Designing an antibody against an Iodobacter WGR domain protein

A histidine, able both to hydrogen bond and to stack against other rings, sat on a beta strand at this binding site. Around it lay a largely nonpolar stretch of sheet, flanked by loops and a helix. The target was a WGR domain-containing protein from Iodobacter, possibly just one domain of it, and the binder was an antibody Fv. All structures and binding effects described here, however believable, were computed rather than measured.

Target sequence: MAKKLSEEHQQLLDQLQSARCIEWHSIDPSRNRFRFYIIECLPADLFGMLELTIRNGRIGHVSANKPRCLVVVESVQEQVTAMRKECARRLKHGYMPVIVHQ

Starting antibody: VH: EVQLVESGGGLIQPGGSLRLSCSASEFTISDNFMTWVRQAPGKGLEWVSIILPYGDTQYADSVKGRFSISRDDSRNTLYLQMNSLRAEDTAVYYCARINLSKSSPFYHYTIDIWGQGTMVTVSS VL: QSALTQPPSASGSPGQSVTISCTGTRSDVGLYSYISWYQQHPGKAPKLIISEDSKRPSGVPARFSGSKSGNRASLTVSGLQTEDEADYYCSSLETRTLIHVFGTGTKVTVL

Co-folded model of the target and the binder:
Amino acid sequence: MAKKLSEEHQQLLDQLQSARCIEWHSIDPSRNRFRFYIIECLPADLFGMLELTIRNGRIGHVSANKPRCLVVVESVQEQVTAMRKECARRLKHGYMPVIVHQ
Amino acid sequence: EVQLVESGGGLIQPGGSLRLSCSASEFTISDNFMTWVRQAPGKGLEWVSIILPYGDTQYADSVKGRFSISRDDSRNTLYLQMNSLRAEDTAVYYCARINLSKSSPFYHYTIDIWGQGTMVTVSS
Amino acid sequence: QSALTQPPSASGSPGQSVTISCTGTRSDVGLYSYISWYQQHPGKAPKLIISEDSKRPSGVPARFSGSKSGNRASLTVSGLQTEDEADYYCSSLETRTLIHVFGTGTKVTVL
Repeated sequence: MAKKLSEEHQQLLDQLQSARCIEWHSIDPSRNRFRFYIIECLPADLFGMLELTIRNGRIGHVSANKPRCLVVVESVQEQVTAMRKECARRLKHGYMPVIVHQ
Repeated sequence: EVQLVESGGGLIQPGGSLRLSCSASEFTISDNFMTWVRQAPGKGLEWVSIILPYGDTQYADSVKGRFSISRDDSRNTLYLQMNSLRAEDTAVYYCARINLSKSSPFYHYTIDIWGQGTMVTVSS
Repeated sequence: QSALTQPPSASGSPGQSVTISCTGTRSDVGLYSYISWYQQHPGKAPKLIISEDSKRPSGVPARFSGSKSGNRASLTVSGLQTEDEADYYCSSLETRTLIHVFGTGTKVTVL
């Protein structure tokens, strides 16, 4: 978690700051690595709590990779901060974004 | 020249089987995402199947259970085994390559190379 | 599998512009992947003319341009020429599964 991000990665995180859903891919054929990672900001629930969910798995597999909760927070700003932190982690683990929704 | 050439099409009766072949030149099939796309006469393009570099596969619902995509790495050849053929399977079948490009910071998938197609006619 | 919706036809005189729409749900156009466009002349294989919503591959004339906003993509052919008479298909990819979706196709006629 303590690794510094490159200037290019910092610029990408700034571009993604308003994203509500991002799909990431990590592709390395030499290691049979074909992975996806979806991060989504859910709208507030009945109690005003805001969830950040993830869904991940192997590209090309339709079997159920159920969404799971990464964190629950009390404000939009906290949700955005959590989203940025998880995006930074994906970059450090060799993921690149494929599609972004705002 | 990077090229894909399909063969094995023909006339077959309903319920029959055919195996289509696709030979690649100047690139290695097993290193790439490869796909089959078909087009019924006078109709649009319909995706059929994909095979990933390590052999994972996906199929369109309309062919699932009847068609099987595979490859022979020693012959650098892609196959589509078509079983239990129906009249609605009548089409030109194209072999194609999916290119994965890295335009930092994003990955992009697109079909960049198409074969010229082979005709399959399913008729009594 | 769902289809992306295109108008069945479009036409223009030489030198004019033609724009073709490609409309899907958010899951078809916006969430899953960038849009590609293919040109197909009668009896020929499709040819990629736009990738990544708006990028032209090497050798594709600058009169072809693409854009996307939300669940709608557009291909514009400006300075229409007789060789532009063809069928045009948009395409999207569900990125998790690599399942492809093609548009319904548009026949462009040069008057």

Residues were numbered sequentially along each chain, without an antibody numbering scheme. Antibody residues are marked heavy or light, and the residues they touched belong to the target. Each trial was compared with the parent, the best design up to that point.

Trial 1 made heavy Y54S + heavy Y107I. Heavy Y54, in CDR-H2, had touched target P29 and N32 and hydrogen bonded to the P29 backbone. Heavy Y107, in CDR-H3, had rested on target H25, I27, M96 and V98. Predicted binding was stronger, and this design became the parent. The serine lay against target F34, while the isoleucine gave up I27 but kept the other contacts and a backbone hydrogen bond to P97. Heavy Y109 now reached target V98, so smaller side chains may have let neighbors settle closer.

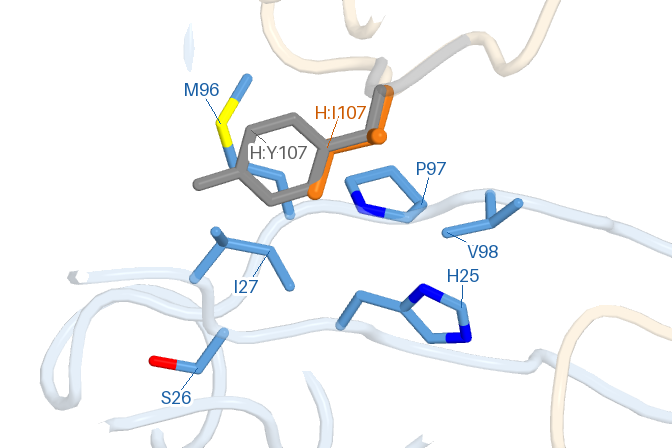
Heavy Y107I is shown near target H25, I27, M96 and V98, with the old side chain gray, the new one orange and the target blue. The close-ups each come from a single predicted structure, whose polar contacts are dashed; only those that persist from model to model count as bonds in the text.

Trial 2 tested heavy D56A, at a CDR-H2 aspartate that formed a salt bridge with target R58 and a hydrogen bond with H61. Predicted binding was essentially unchanged, and the parent stayed. The alanine only grazed target I59 and G60. Perhaps the charge pair had barely repaid the cost of displacing water.

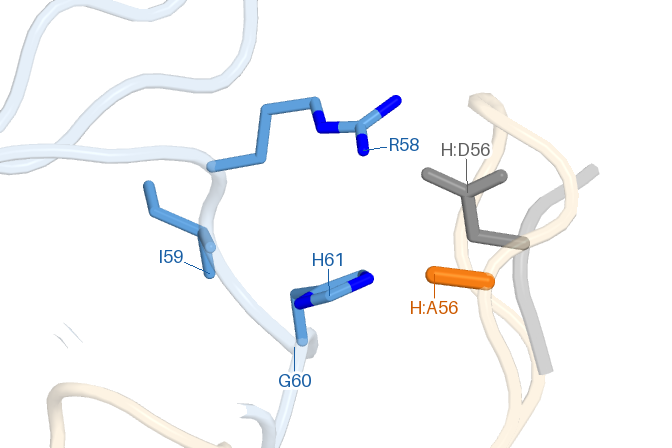
Heavy D56A is shown with target R58, I59, G60 and H61.

Trial 3 combined heavy F106Y + heavy Y109S + light G30K + light T95I. Heavy F106 had touched target P97 and V100, and heavy Y109 had hydrogen bonded to H25 while lying against it and V98. Light G30 had brushed target H101, and light T95 had bonded to E23 and touched V98 and I99. Predicted binding was much weaker. No reliable complex emerged, leaving no contacts to show which substitution was responsible.

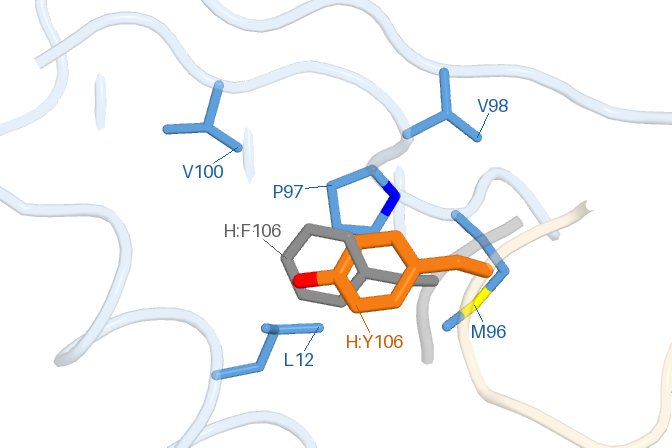
Heavy F106Y is shown near target L12, P97 and V100.

Trial 4 made heavy P53I, replacing a CDR-H2 proline that rested on target F34. The model predicted stronger binding, and the substitution was carried forward. Isoleucine touched both target F34 and P29, probably because its branched side chain covered more of this nonpolar patch. Light T95 also gained a backbone hydrogen bond to target H25.

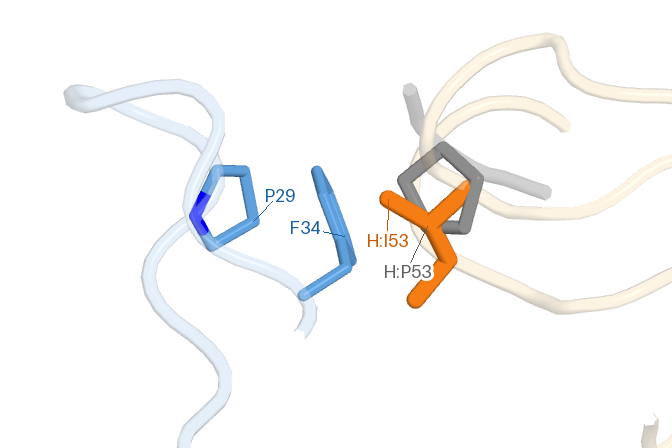
Heavy P53I is shown beside target P29 and F34.

Trial 5 paired heavy F106Y + heavy Y109T. The phenylalanine had covered target P97, V98 and V100, and the tyrosine had engaged H25 and V98. The result was far weaker predicted binding, with no dependable pose. Threonine offers a hydroxyl but lacks tyrosine's reach and ring. That was a plausible cause, although heavy F106Y had also been present in trial 3.

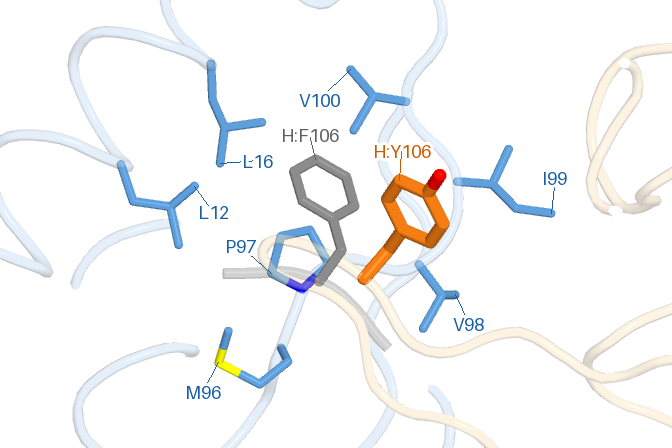
Heavy F106Y is shown near target L12, L16, P97, V98 and V100.

Trial 6 made heavy Y109W + light Y32S, changing the partner of target H25 and V98 and a CDR-L1 tyrosine that lay on target I38. Predicted binding became much weaker. Tryptophan still bonded to target H25 but touched I27 in place of V98. The serine lost target I38, and light R96 lost its backbone bond to E23. The larger ring may have fitted poorly, or the serine may have left a gap.

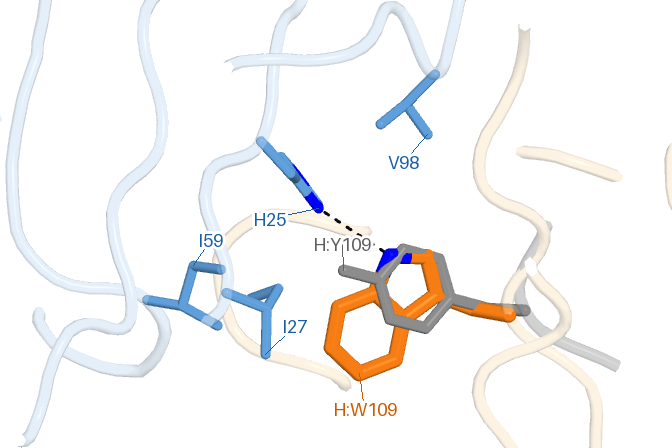
Heavy Y109W is shown with target H25, I27, I59 and V98.

Trial 7 tested light S33L + light T95H. The serine had skimmed target I99, while the threonine, in CDR-L3, had bonded to E23 and H25 and touched V98. Binding was predicted to be weaker. Leucine gained contact with target V98 and I99, but histidine lost the hydrogen bond to E23, and heavy Y109 came away from V98. The added bulk may have crowded a neighbor and upset the polar contacts.

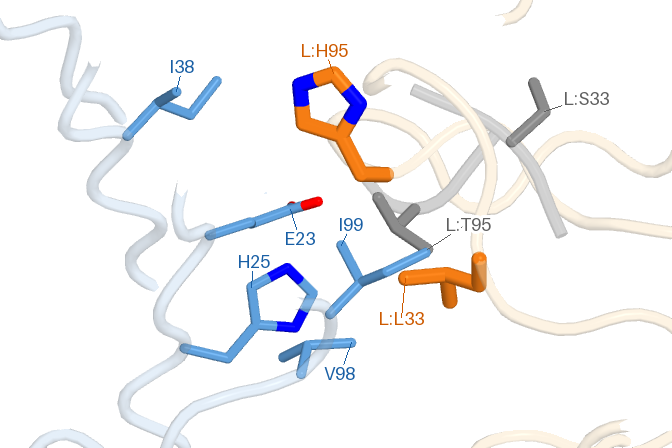
Light T95H and light S33L are shown near target E23, H25, V98 and I99.

Trial 8 brought together heavy L52Y + heavy F106Y + light Y32M + light T95S. Heavy L52 had hardly reached target I59 and G60, and heavy F106 had covered P97, V98 and V100. Light Y32 had touched target I38, and light T95 had bonded to E23 and H25. Predicted binding was stronger, so all four entered the parent. Heavy Y52 lay against target I59 and G60, and heavy Y106 exchanged V98 for L12 on the helix. Light S95 kept both hydrogen bonds, while light M32 lost target I38. No single substitution could be credited, but tolerance of heavy F106Y and of losing I38 shifted suspicion for trials 3, 5 and 6 toward heavy position 109.

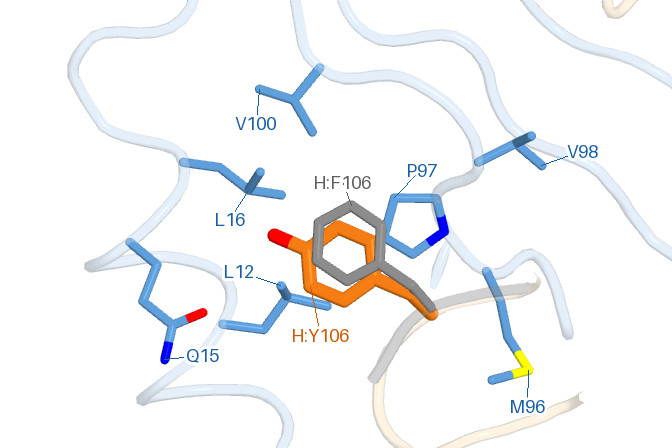
Heavy F106Y is shown with target L12, Q15, L16, P97 and V100.

Trial 9 made heavy P105G + light M32F. The CDR-H3 proline had touched target L12, and the methionine had only grazed H101. This gave stronger predicted binding and a new parent. Glycine made little contact, but phenylalanine settled on target C21 and I38. Light L31 and light Y34 gained hydrogen bonds to target H101 and V98, respectively. The ring may have seated CDR-L1 better, or glycine may have relaxed CDR-H3.

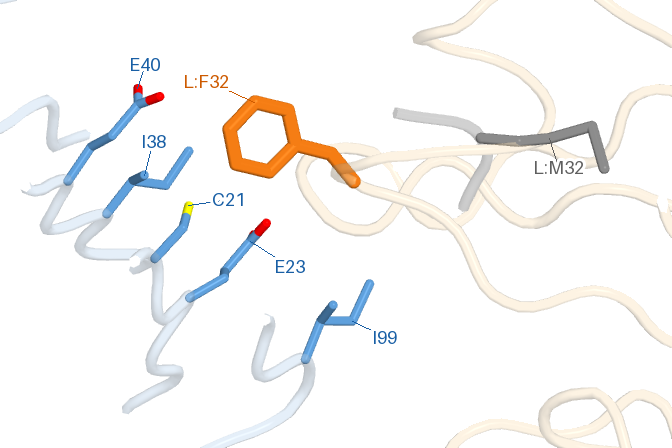
Light M32F is shown near target C21, E23 and I38, with the old binder laid onto the new pose.

Trial 10 tested light Y34R, at a CDR-L1 tyrosine that bonded to the backbone of target V98 and lay against V98 and I99. Predicted binding stayed about level, and the tyrosine was retained. Arginine kept the hydrogen bond without the packing, suggesting that the ring contacts added little.

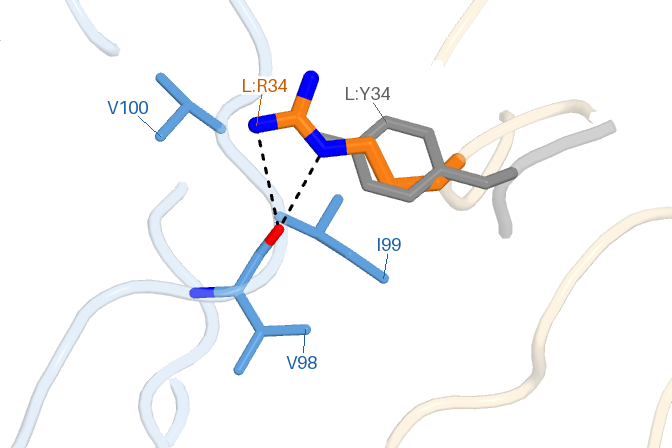
Light Y34R is shown beside target V98, I99 and V100.

Trial 11 made heavy L100R + heavy Y106R in CDR-H3. The leucine had touched target I27, and the tyrosine L12, P97 and V100. Weaker binding was predicted. The arginines kept those contacts except L12, while light F32 lost target I38 and light Y34 lost its bond to V98. Placing charges against nonpolar surfaces without acidic partners was probably costly.

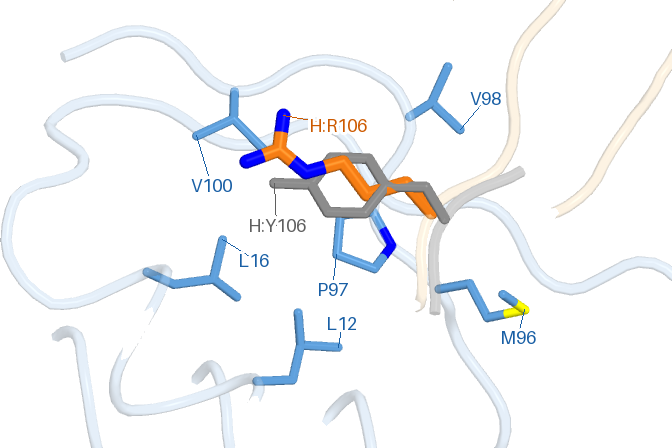
Heavy Y106R is shown near target L12, L16, P97 and V100.

Trial 12 combined heavy Y109N + light G30N + light S33F + light R96S. Heavy Y109 had held target H25 and V98, and light G30 and light S33 had brushed H101 and I99, respectively. Light R96 had lain on target F36 and I38, near the like-charged R55, with backbone bonds to E23 and G60. Predicted binding was far weaker. The pose shifted, and heavy N109 found no stable partner. Light S96 kept only the bond to target G60. Light N30 bonded to target V100 and light F33 touched H25, V98 and I99, but these gains apparently could not replace the two large side chains.

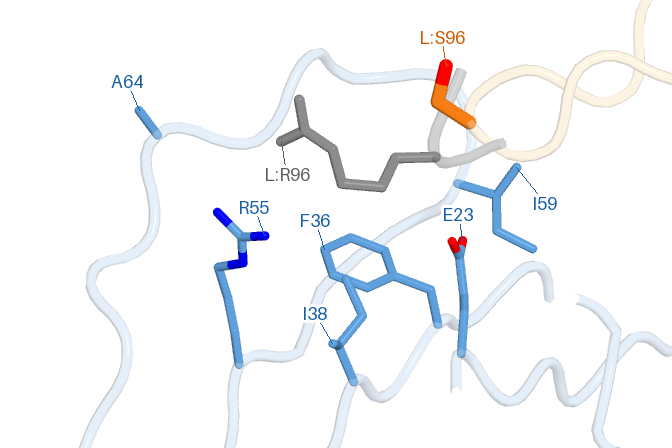
Light R96S is shown with target E23, F36, I38 and R55.

Trial 13 paired heavy Y52W + heavy Y109Q. The first tyrosine had rested on target I59 and G60, and the second on H25 and V98. Predicted binding came out much weaker, and no trustworthy pose was found. Tryptophan might have been too large, but loss of heavy Y109 again seemed the likelier cause.

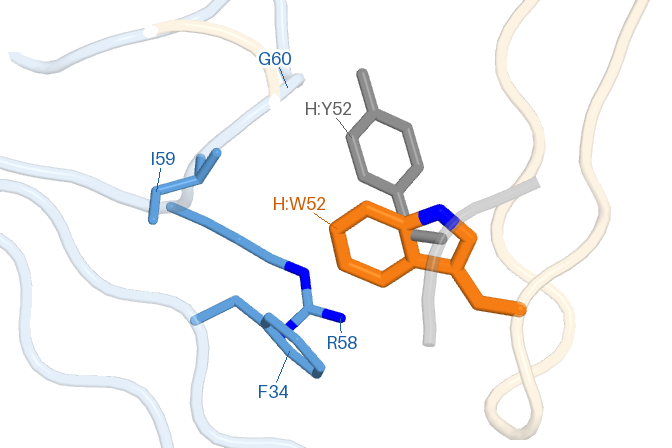
Heavy Y52W is shown near target F34, R58, I59 and G60.

Trial 14 made heavy Y106F + heavy I107L. The tyrosine had covered target L12, P97 and V100, and the isoleucine H25, M96 and V98. There was no clear change in predicted binding, so the parent stood. Both new residues kept the same contacts, suggesting that nonpolar coverage mattered more than the hydroxyl or the exact branching.

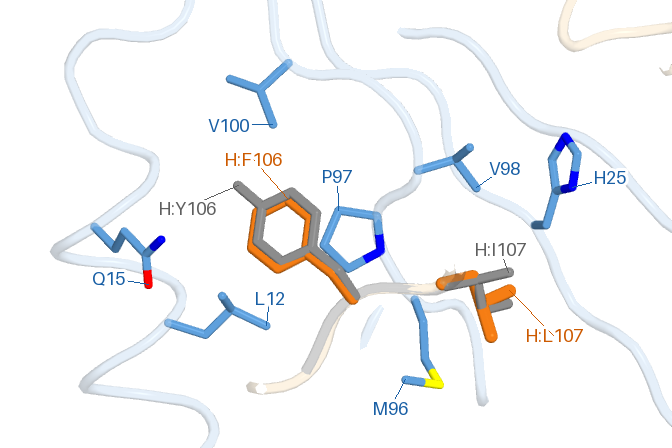
Heavy Y106F and heavy I107L are shown with target L12, H25, M96, P97, V98 and V100.

Trial 15 tested heavy G105R + heavy Y106W + light L31I + light L98Y. Heavy G105 had skimmed target L12, M96 and P97, and heavy Y106 had covered L12, P97 and V100. Light L31 had touched target C21 and H101, and light L98 had touched I59. Predicted binding was far weaker, with no reliable complex. Three positions grew larger, so crowding was possible, but there were no contacts to confirm it.

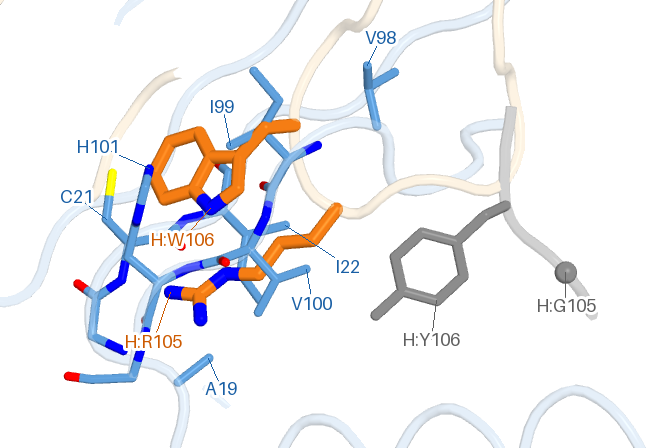
Heavy Y106W and heavy G105R are shown near target V98, I99, V100 and H101, with the variant laid onto the parent's pose.

The best design overall came from trial 9, with a confidently modelled interface and far stronger predicted binding than the start. It carried heavy L52Y + P53I + Y54S + P105G + F106Y + Y107I and light Y32F + T95S.

Final antibody: VH: EVQLVESGGGLIQPGGSLRLSCSASEFTISDNFMTWVRQAPGKGLEWVSIIYISGDTQYADSVKGRFSISRDDSRNTLYLQMNSLRAEDTAVYYCARINLSKSSGYIHYTIDIWGQGTMVTVSS VL: QSALTQPPSASGSPGQSVTISCTGTRSDVGLFSYISWYQQHPGKAPKLIISEDSKRPSGVPARFSGSKSGNRASLTVSGLQTEDEADYYCSSLESRTLIHVFGTGTKVTVL

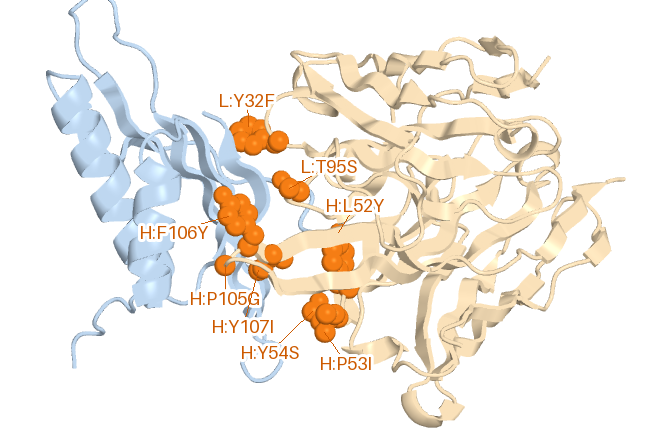
The final complex is shown with the target pale blue, the binder pale orange and the side chains that differ from the start as orange spheres.

The predictions favored a binder centered on target H25 and the nonpolar strand from M96 to V100. Tyrosine at heavy 109 supplied both a hydrogen bond and a ring there. Every design that replaced it had much weaker predicted binding, though it was never changed alone. Beside it, the models favored phenylalanine or tyrosine at heavy 106 and isoleucine or leucine at heavy 107. Isoleucine at heavy 53, over target P29 and F34, was the only improvement isolated to one substitution.

With less certainty, they favored tyrosine at heavy 52 against target I59 and G60, phenylalanine at light 32 over C21 and I38, and a small hydroxyl side chain at light 95 for E23. Light R96, lying across target F36 and I38, also seemed worth keeping. The heavy D56 salt bridge and the light Y34 ring appeared dispensable. The predictions argued against replacing heavy Y109, putting arginines on the nonpolar surfaces under heavy 100 and 106, and adding bulk at light 33 and 95 together.